The target is a STAS domain-containing protein from Dactylosporangium, and the sequence shown may be just one domain of it. Its binding site spans helices and neighbouring loops, with hydrophobic side chains bordered by charged ones.

Target sequence: MDAETPSRSSAVMATRGRSTLLIGASRDFAVCRRVRHGEVWVSVAGVLDYATRDVLAVAVRDALAERPGHLVVDLDQVRLLDASAIGTLLRMHELADRCHAALRLANPHGIVREALQATGSFPVLVGSPAEANPV

Starting nanobody: QVQLVESGGGLVQPGGSLRLSCVDSRSIKNVNFDNWYRQAPGKERELVAALYTGLVEAYADSVKGRFTISRDNAKNTVYLQMRDLKPEDTAVYYCNLANLEDDDPLPWGQGTQVTVSS

Predicted starting complex, target first:
Amino acid sequence: MDAETPSRSSAVMATRGRSTLLIGASRDFAVCRRVRHGEVWVSVAGVLDYATRDVLAVAVRDALAERPGHLVVDLDQVRLLDASAIGTLLRMHELADRCHAALRLANPHGIVREALQATGSFPVLVGSPAEANPV
Amino acid sequence: QVQLVESGGGLVQPGGSLRLSCVDSRSIKNVNFDNWYRQAPGKERELVAALYTGLVEAYADSVKGRFTISRDNAKNTVYLQMRDLKPEDTAVYYCNLANLEDDDPLPWGQGTQVTVSS
């Protein structure tokens, strides 16, 4: 039996017209989910690493279970990441493909962009929209 | 077996410097990520520095400008040069190495204690 939101242990926050849900937070890390312009947005802040990656993974899996056409992972507020973070993004991208959802990364800026480029992950993660439109 | 061995910690006064070293005893190949973490008493282990593919350095805000990560490929050794140390830097410091094919942390080493106290 799948629980859609495990025990509701994550803080839940909603504002009228935004539907923002705080999925999890710890020192220098947060994940929120919200609906924007008909898309599901999962926003990540702070340090994304081996200790915090599962919070992101759960948020994305829960969003995909609702069968969205489009899912956005917003990296604007990510300041630091390790290999587990990038591996998690790759696995979530692959999962979204299997669920027939268009997963898009928003704001892979600065150090995040450089890390994705240096590791060769940027074409793979950006290539999913291109693979959806190759013809 | 893979073992990460951290060294170079010690007791230092505020404003002091230390250089930590991390050696991988089995010489993992194709490392893309060199990382330093720290764990203060009662806190979770946190990422403080990362070096992506030996090229791109990234740091937690609390250590920017004071810590420098680097790698010596010939010695298969990763360093964390710490300067202007503060009491809040007191922690056990751990390294970890990874590549994208196996991005889970290796078994943690014993770490090296850094204590900043007057």

Numbering runs sequentially along each chain and follows no antibody scheme. Every structure here, like every gain, loss or tie, is a computational estimate rather than a measurement. Each candidate is built on the current lead, initially the starting nanobody, and compared with it.

## Candidate 1: Y59V

Q: The binder's Tyr59, in CDR2, only grazes the target's Leu80. What does Y59V do?

A: The modelled interface deteriorates sharply, and no reliable pose emerges. So slight a contact cannot explain this; the tyrosine may support the nanobody's own structure.

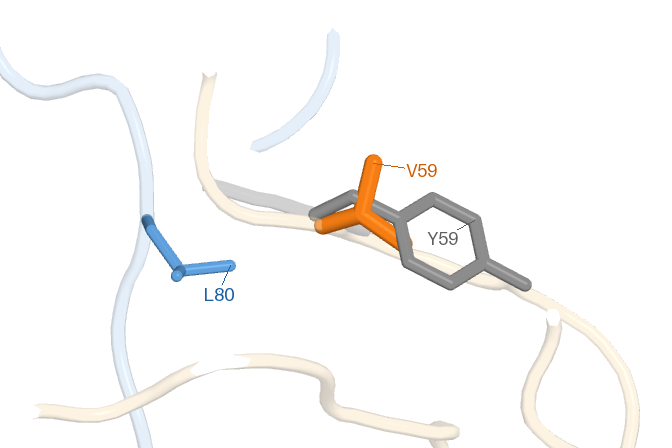
Y59V laid onto the lead's pose near target Leu80, with the old side chain gray, the new one orange and target residues blue. Dashes in these pictures mark polar contacts in a single prediction; the text follows the consensus of the predictions, so the two can differ.

## Candidate 2: F33L

Q: Binder Phe33, in CDR1, rests against the target's Asp82, Ala83, Ile86 and Thr119. How does F33L fare?

A: It scores far below the lead, with no dependable placement. Leucine is also hydrophobic, but probably cannot fill the space as the flat ring does.

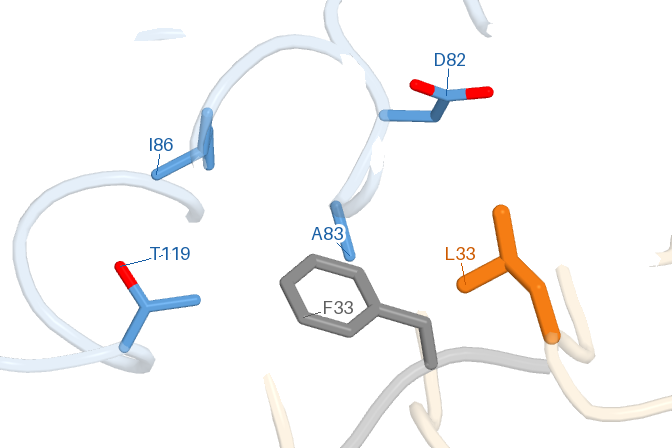
F33L with target Asp82, Ala83, Ile86 and Thr119.

## Candidate 3: A58G

Q: Binder Ala58, in CDR2, packs against target Ile111. What follows from A58G?

A: The modelled interface improves, and this becomes the current lead. Gly58 just brushes target Leu80 and Ile111. Losing the methyl group may relieve crowding or let the backbone settle more comfortably.

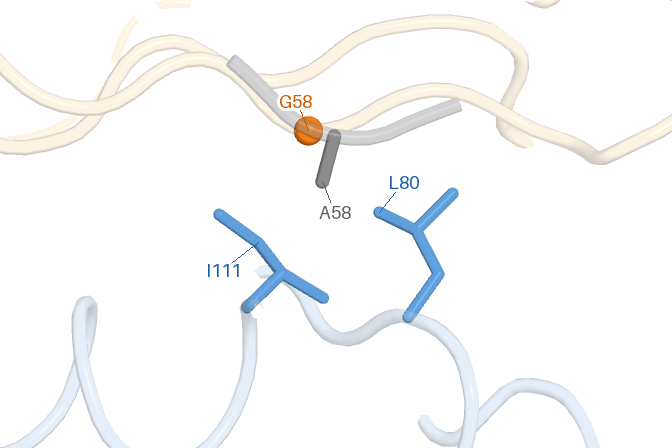
A58G with target Leu80 and Ile111.

## Candidate 4: T53S/Y59D

Q: In the binder's CDR2, Thr53 lies against target Ala118 and Thr119, while Tyr59 skims Leu80. What is the effect of T53S/Y59D?

A: The pair is predicted to destabilize the complex severely, leaving the pose uncertain. Losing Tyr59 again is a plausible cause, though the serine may contribute.

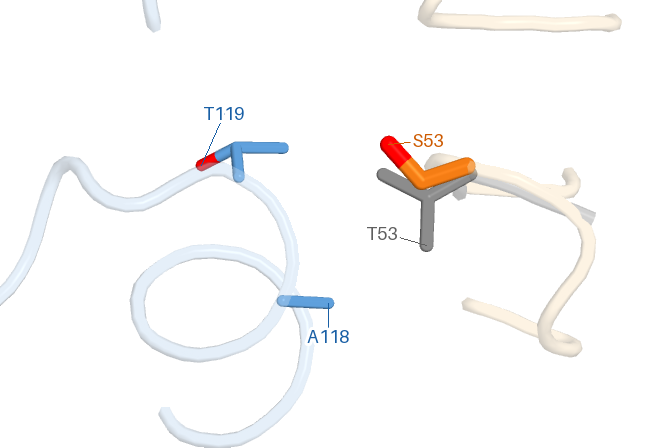
T53S laid onto the lead's pose near target Ala118 and Thr119.

## Candidate 5: V56P

Q: Binder Val56, in CDR2, contacts target Ile111 and Glu114. What happens with V56P?

A: This candidate is expected to be a much weaker binder and finds no convincing pose. Proline restricts the backbone and lacks an amide hydrogen, so it may distort the loop.

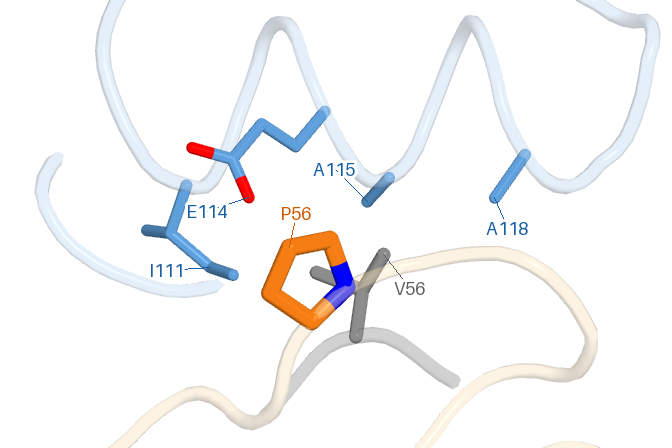
V56P laid onto the lead's pose near target Ile111, Glu114, Ala115 and Ala118.

## Candidate 6: Y52F

Q: Binder Tyr52, in CDR2, hydrogen-bonds to the backbone of target Leu81 and packs against Leu81, Ile111 and Ala115. How does Y52F compare?

A: It scores above the lead and takes its place. Phe52 gives up the hydrogen bond, keeps the packing and also reaches target Asp82 and Ile86. Elsewhere, binder Phe33 loses its packing with Ile86, as does binder Thr53 with Thr119. This largely hydrophobic pocket seems to prefer a ring without a hydroxyl.

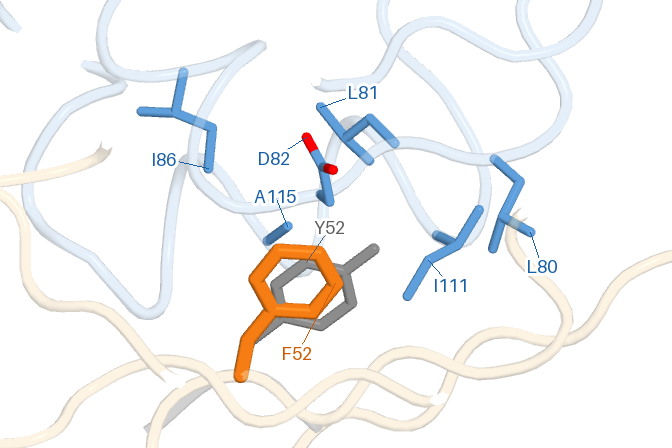
Y52F with target Leu80, Leu81, Asp82, Ile86, Ile111 and Ala115.

## Candidate 7: E101I/D102R

Q: The binder's Glu101 and Asp102, in CDR3, make no lasting contact with the target. What does E101I/D102R change?

A: The pair is predicted to stabilize the complex and is carried forward. Ile101 settles against target Ala83, Ile86, Leu90 and Thr119, while Arg102 lies along Leu90 and forms a salt bridge with Glu94.

Binder Asp103 loses its salt bridge to target Arg53, its packing on Ala83 and its backbone hydrogen bond to Ser84. The new hydrophobic cover and charge pairing apparently outweigh these losses, but this comparison cannot divide the credit.

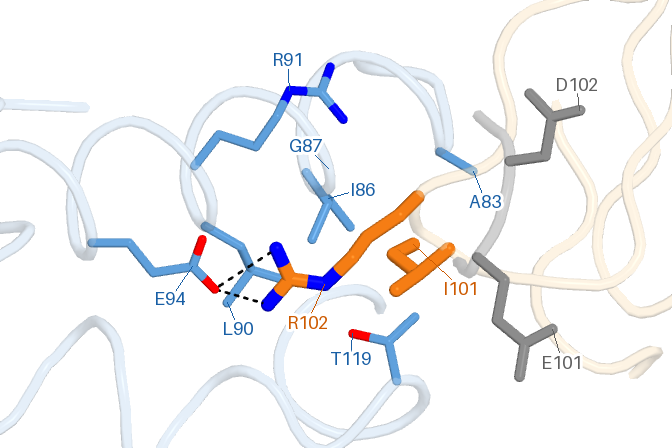
E101I/D102R, with the old binder laid onto the new pose, near target Ala83, Ile86, Gly87, Leu90, Arg91, Glu94 and Thr119.

## Candidate 8: I101L

Q: Binder Ile101 covers target Ala83, Ile86, Leu90 and Thr119. What does its isomer do in I101L?

A: The modelled interface deteriorates. Leu101 holds no steady contact, and binder Arg102 loses its salt bridge to Glu94. Binder Asp103 pairs with target Arg53 again and packs against Ala83 and Ser84. Isoleucine's branch near the backbone may help hold CDR3 against the helix.

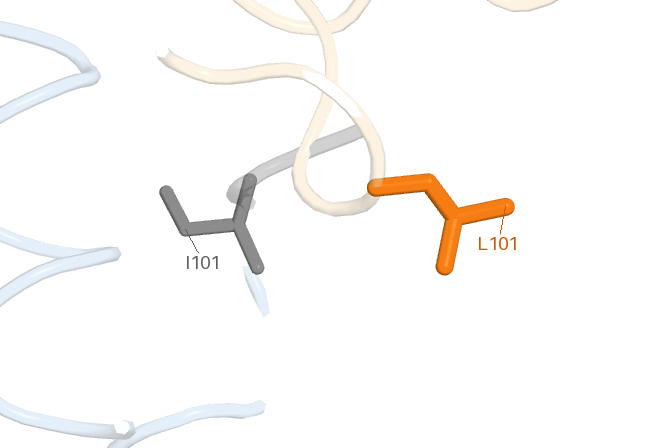
I101L, with the old binder laid onto the new pose and no target residue close enough to draw.

## Candidate 9: T53L

Q: Binder Thr53 now makes only glancing contact with target Ala118. How does T53L turn out?

A: A much weaker binder is expected, and its position on the target is unresolved. The faint contact offers little explanation; threonine's size or hydroxyl may help shape CDR2.

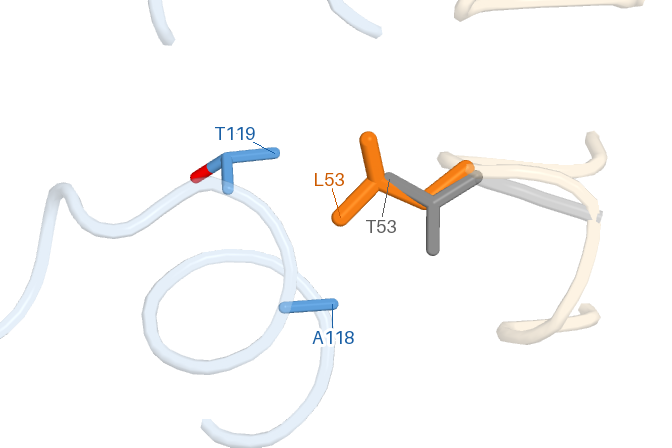
T53L laid onto the lead's pose near target Ala118 and Thr119.

## Candidate 10: I101H

Q: Binder Ile101 sits on the patch formed by target Ala83, Ile86, Leu90 and Thr119. What comes of I101H?

A: It scores below the lead. His101 makes no persistent contact, and the bridge from binder Arg102 to Glu94 disappears. Binder Asp103 instead pairs with target Arg53 and Arg91 and packs against Ser84. Since leucine behaves similarly, isoleucine's shape probably matters beyond its hydrophobicity.

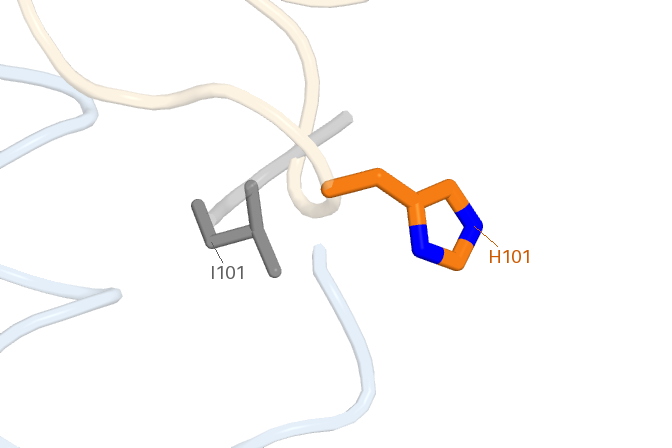
I101H, with the old binder laid onto the new pose and no target residue within drawing range.

## Candidate 11: F52I/G58I

Q: Binder Phe52 nestles among target Leu81, Asp82, Ala83, Ile86, Ile111 and Ala115, and Gly58 lightly touches Leu80 and Ile111. What does F52I/G58I do?

A: It is predicted to destabilize the complex greatly, with no trustworthy pose. The lost ring, the added bulk at 58, or both could be responsible.

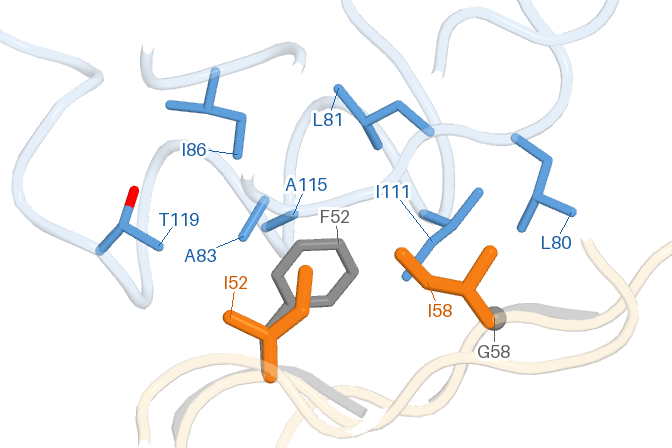
F52I/G58I laid onto the lead's pose near target Leu80, Leu81, Ala83, Ile86, Ile111, Ala115 and Thr119.

## Candidate 12: T53V/G58V

Q: Binder Thr53 grazes target Ala118, and Gly58 brushes Leu80 and Ile111. How does T53V/G58V fare?

A: The modelled interface deteriorates badly, and the binder has no clear placement. Valine keeps threonine's shape but removes its hydroxyl, and may crowd position 58. These effects cannot be separated here.

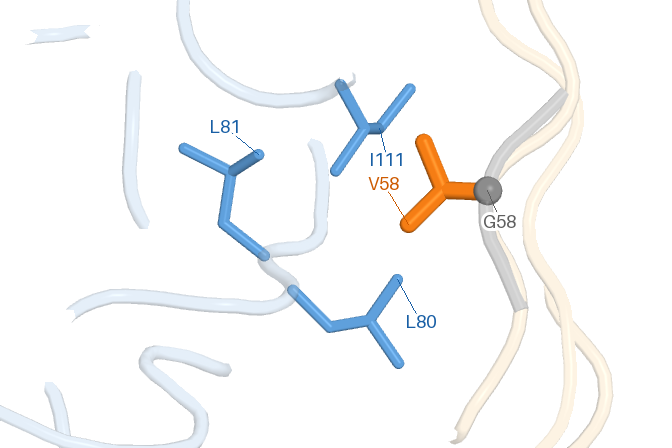
G58V laid onto the lead's pose near target Leu80, Leu81 and Ile111.

## Candidate 13: Y59E

Q: Binder Tyr59 still only skims target Leu80. What is the effect of Y59E?

A: The candidate scores far below the lead, without a credible pose. Hydrophobic valine and charged glutamate both fare poorly alone, suggesting that the loss of tyrosine itself is the cause.

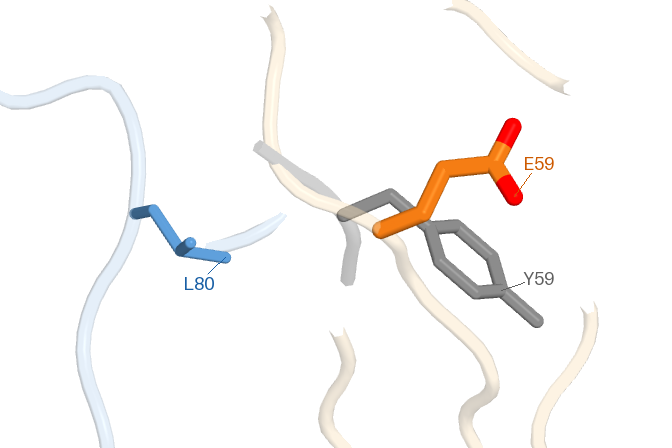
Y59E laid onto the lead's pose near target Leu80.

## Candidate 14: G58D/Y59F

Q: Binder Gly58 and Tyr59 both lightly touch target Leu80, and Gly58 also grazes Ile111. What happens with G58D/Y59F?

A: This is expected to be a far weaker binder, and no pose is well supported. Aspartate would put a charge beside hydrophobic residues, so the result does not show whether phenylalanine alone could serve at 59.

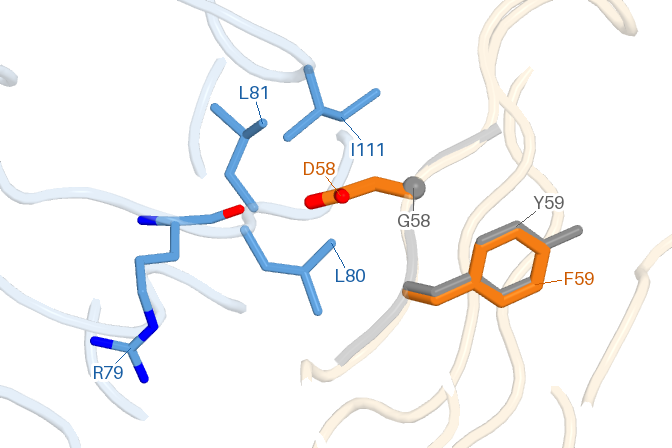
G58D/Y59F laid onto the lead's pose near target Arg79, Leu80, Leu81 and Ile111.

## Candidate 15: T53M/R102H

Q: Binder Thr53 skims target Ala118, while Arg102 contacts Leu90 and pairs with Glu94. How does T53M/R102H compare?

A: The pair is predicted to destabilize the complex heavily, leaving the placement in doubt. Shorter, mostly neutral histidine is unlikely to keep the salt bridge, but methionine may disturb CDR2 as leucine seems to.

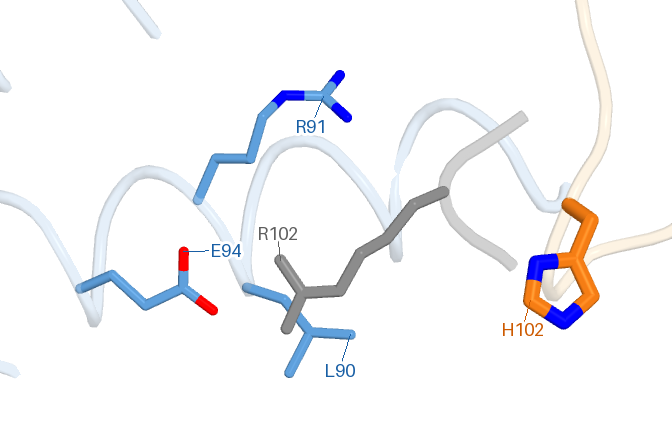
R102H laid onto the lead's pose near target Leu90, Arg91 and Glu94.

## What this target wants

The best design is candidate 7, carrying Y52F/A58G/E101I/D102R. It scores far above the starting nanobody, and its interface is predicted with confidence.

Final sequence: QVQLVESGGGLVQPGGSLRLSCVDSRSIKNVNFDNWYRQAPGKERELVAALFTGLVEGYADSVKGRFTISRDNAKNTVYLQMRDLKPEDTAVYYCNLANLIRDDPLPWGQGTQVTVSS

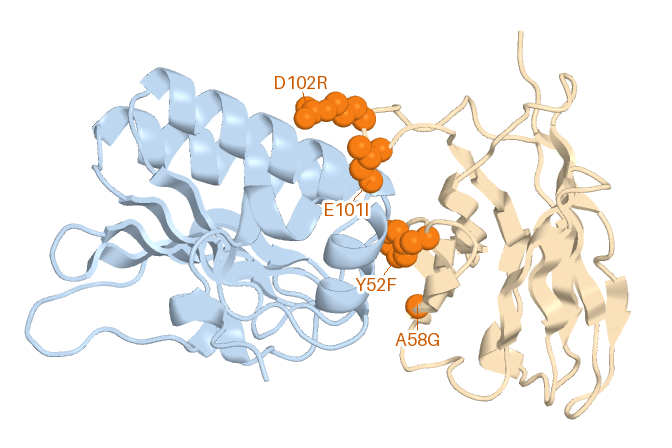
The final complex, with the target pale blue, the binder pale orange and side chains that differ from the start as orange spheres.

The predictions favor well-fitted hydrophobic side chains at the centre of the site. Binder Phe52 fills the pocket around target Leu81, Ile86, Ile111 and Ala115, Phe33 covers Ala83 and Thr119, and Ile101 extends that cover to Leu90. Binder Val56 rests against target Glu114.

Around the edge, opposite charges pair up: binder Arg102 with target Glu94, Asp104 with Arg53, and Asp61 with Arg79. Binder Tyr37, Pro105 and Trp108 surround target Tyr50, Tyr37 also hydrogen-bonds to Asp82, and Leu47 lies across target Val47, Asp49 and Leu80 to Asp82. None of these binder positions is tested by a single replacement.

The predictions also favor glycine at binder position 58 and keeping Thr53 and Tyr59, although all three make little contact. They argue against leucine at 33, proline at 56, leucine or histidine at 101 and, less certainly, bulk or charge at 58.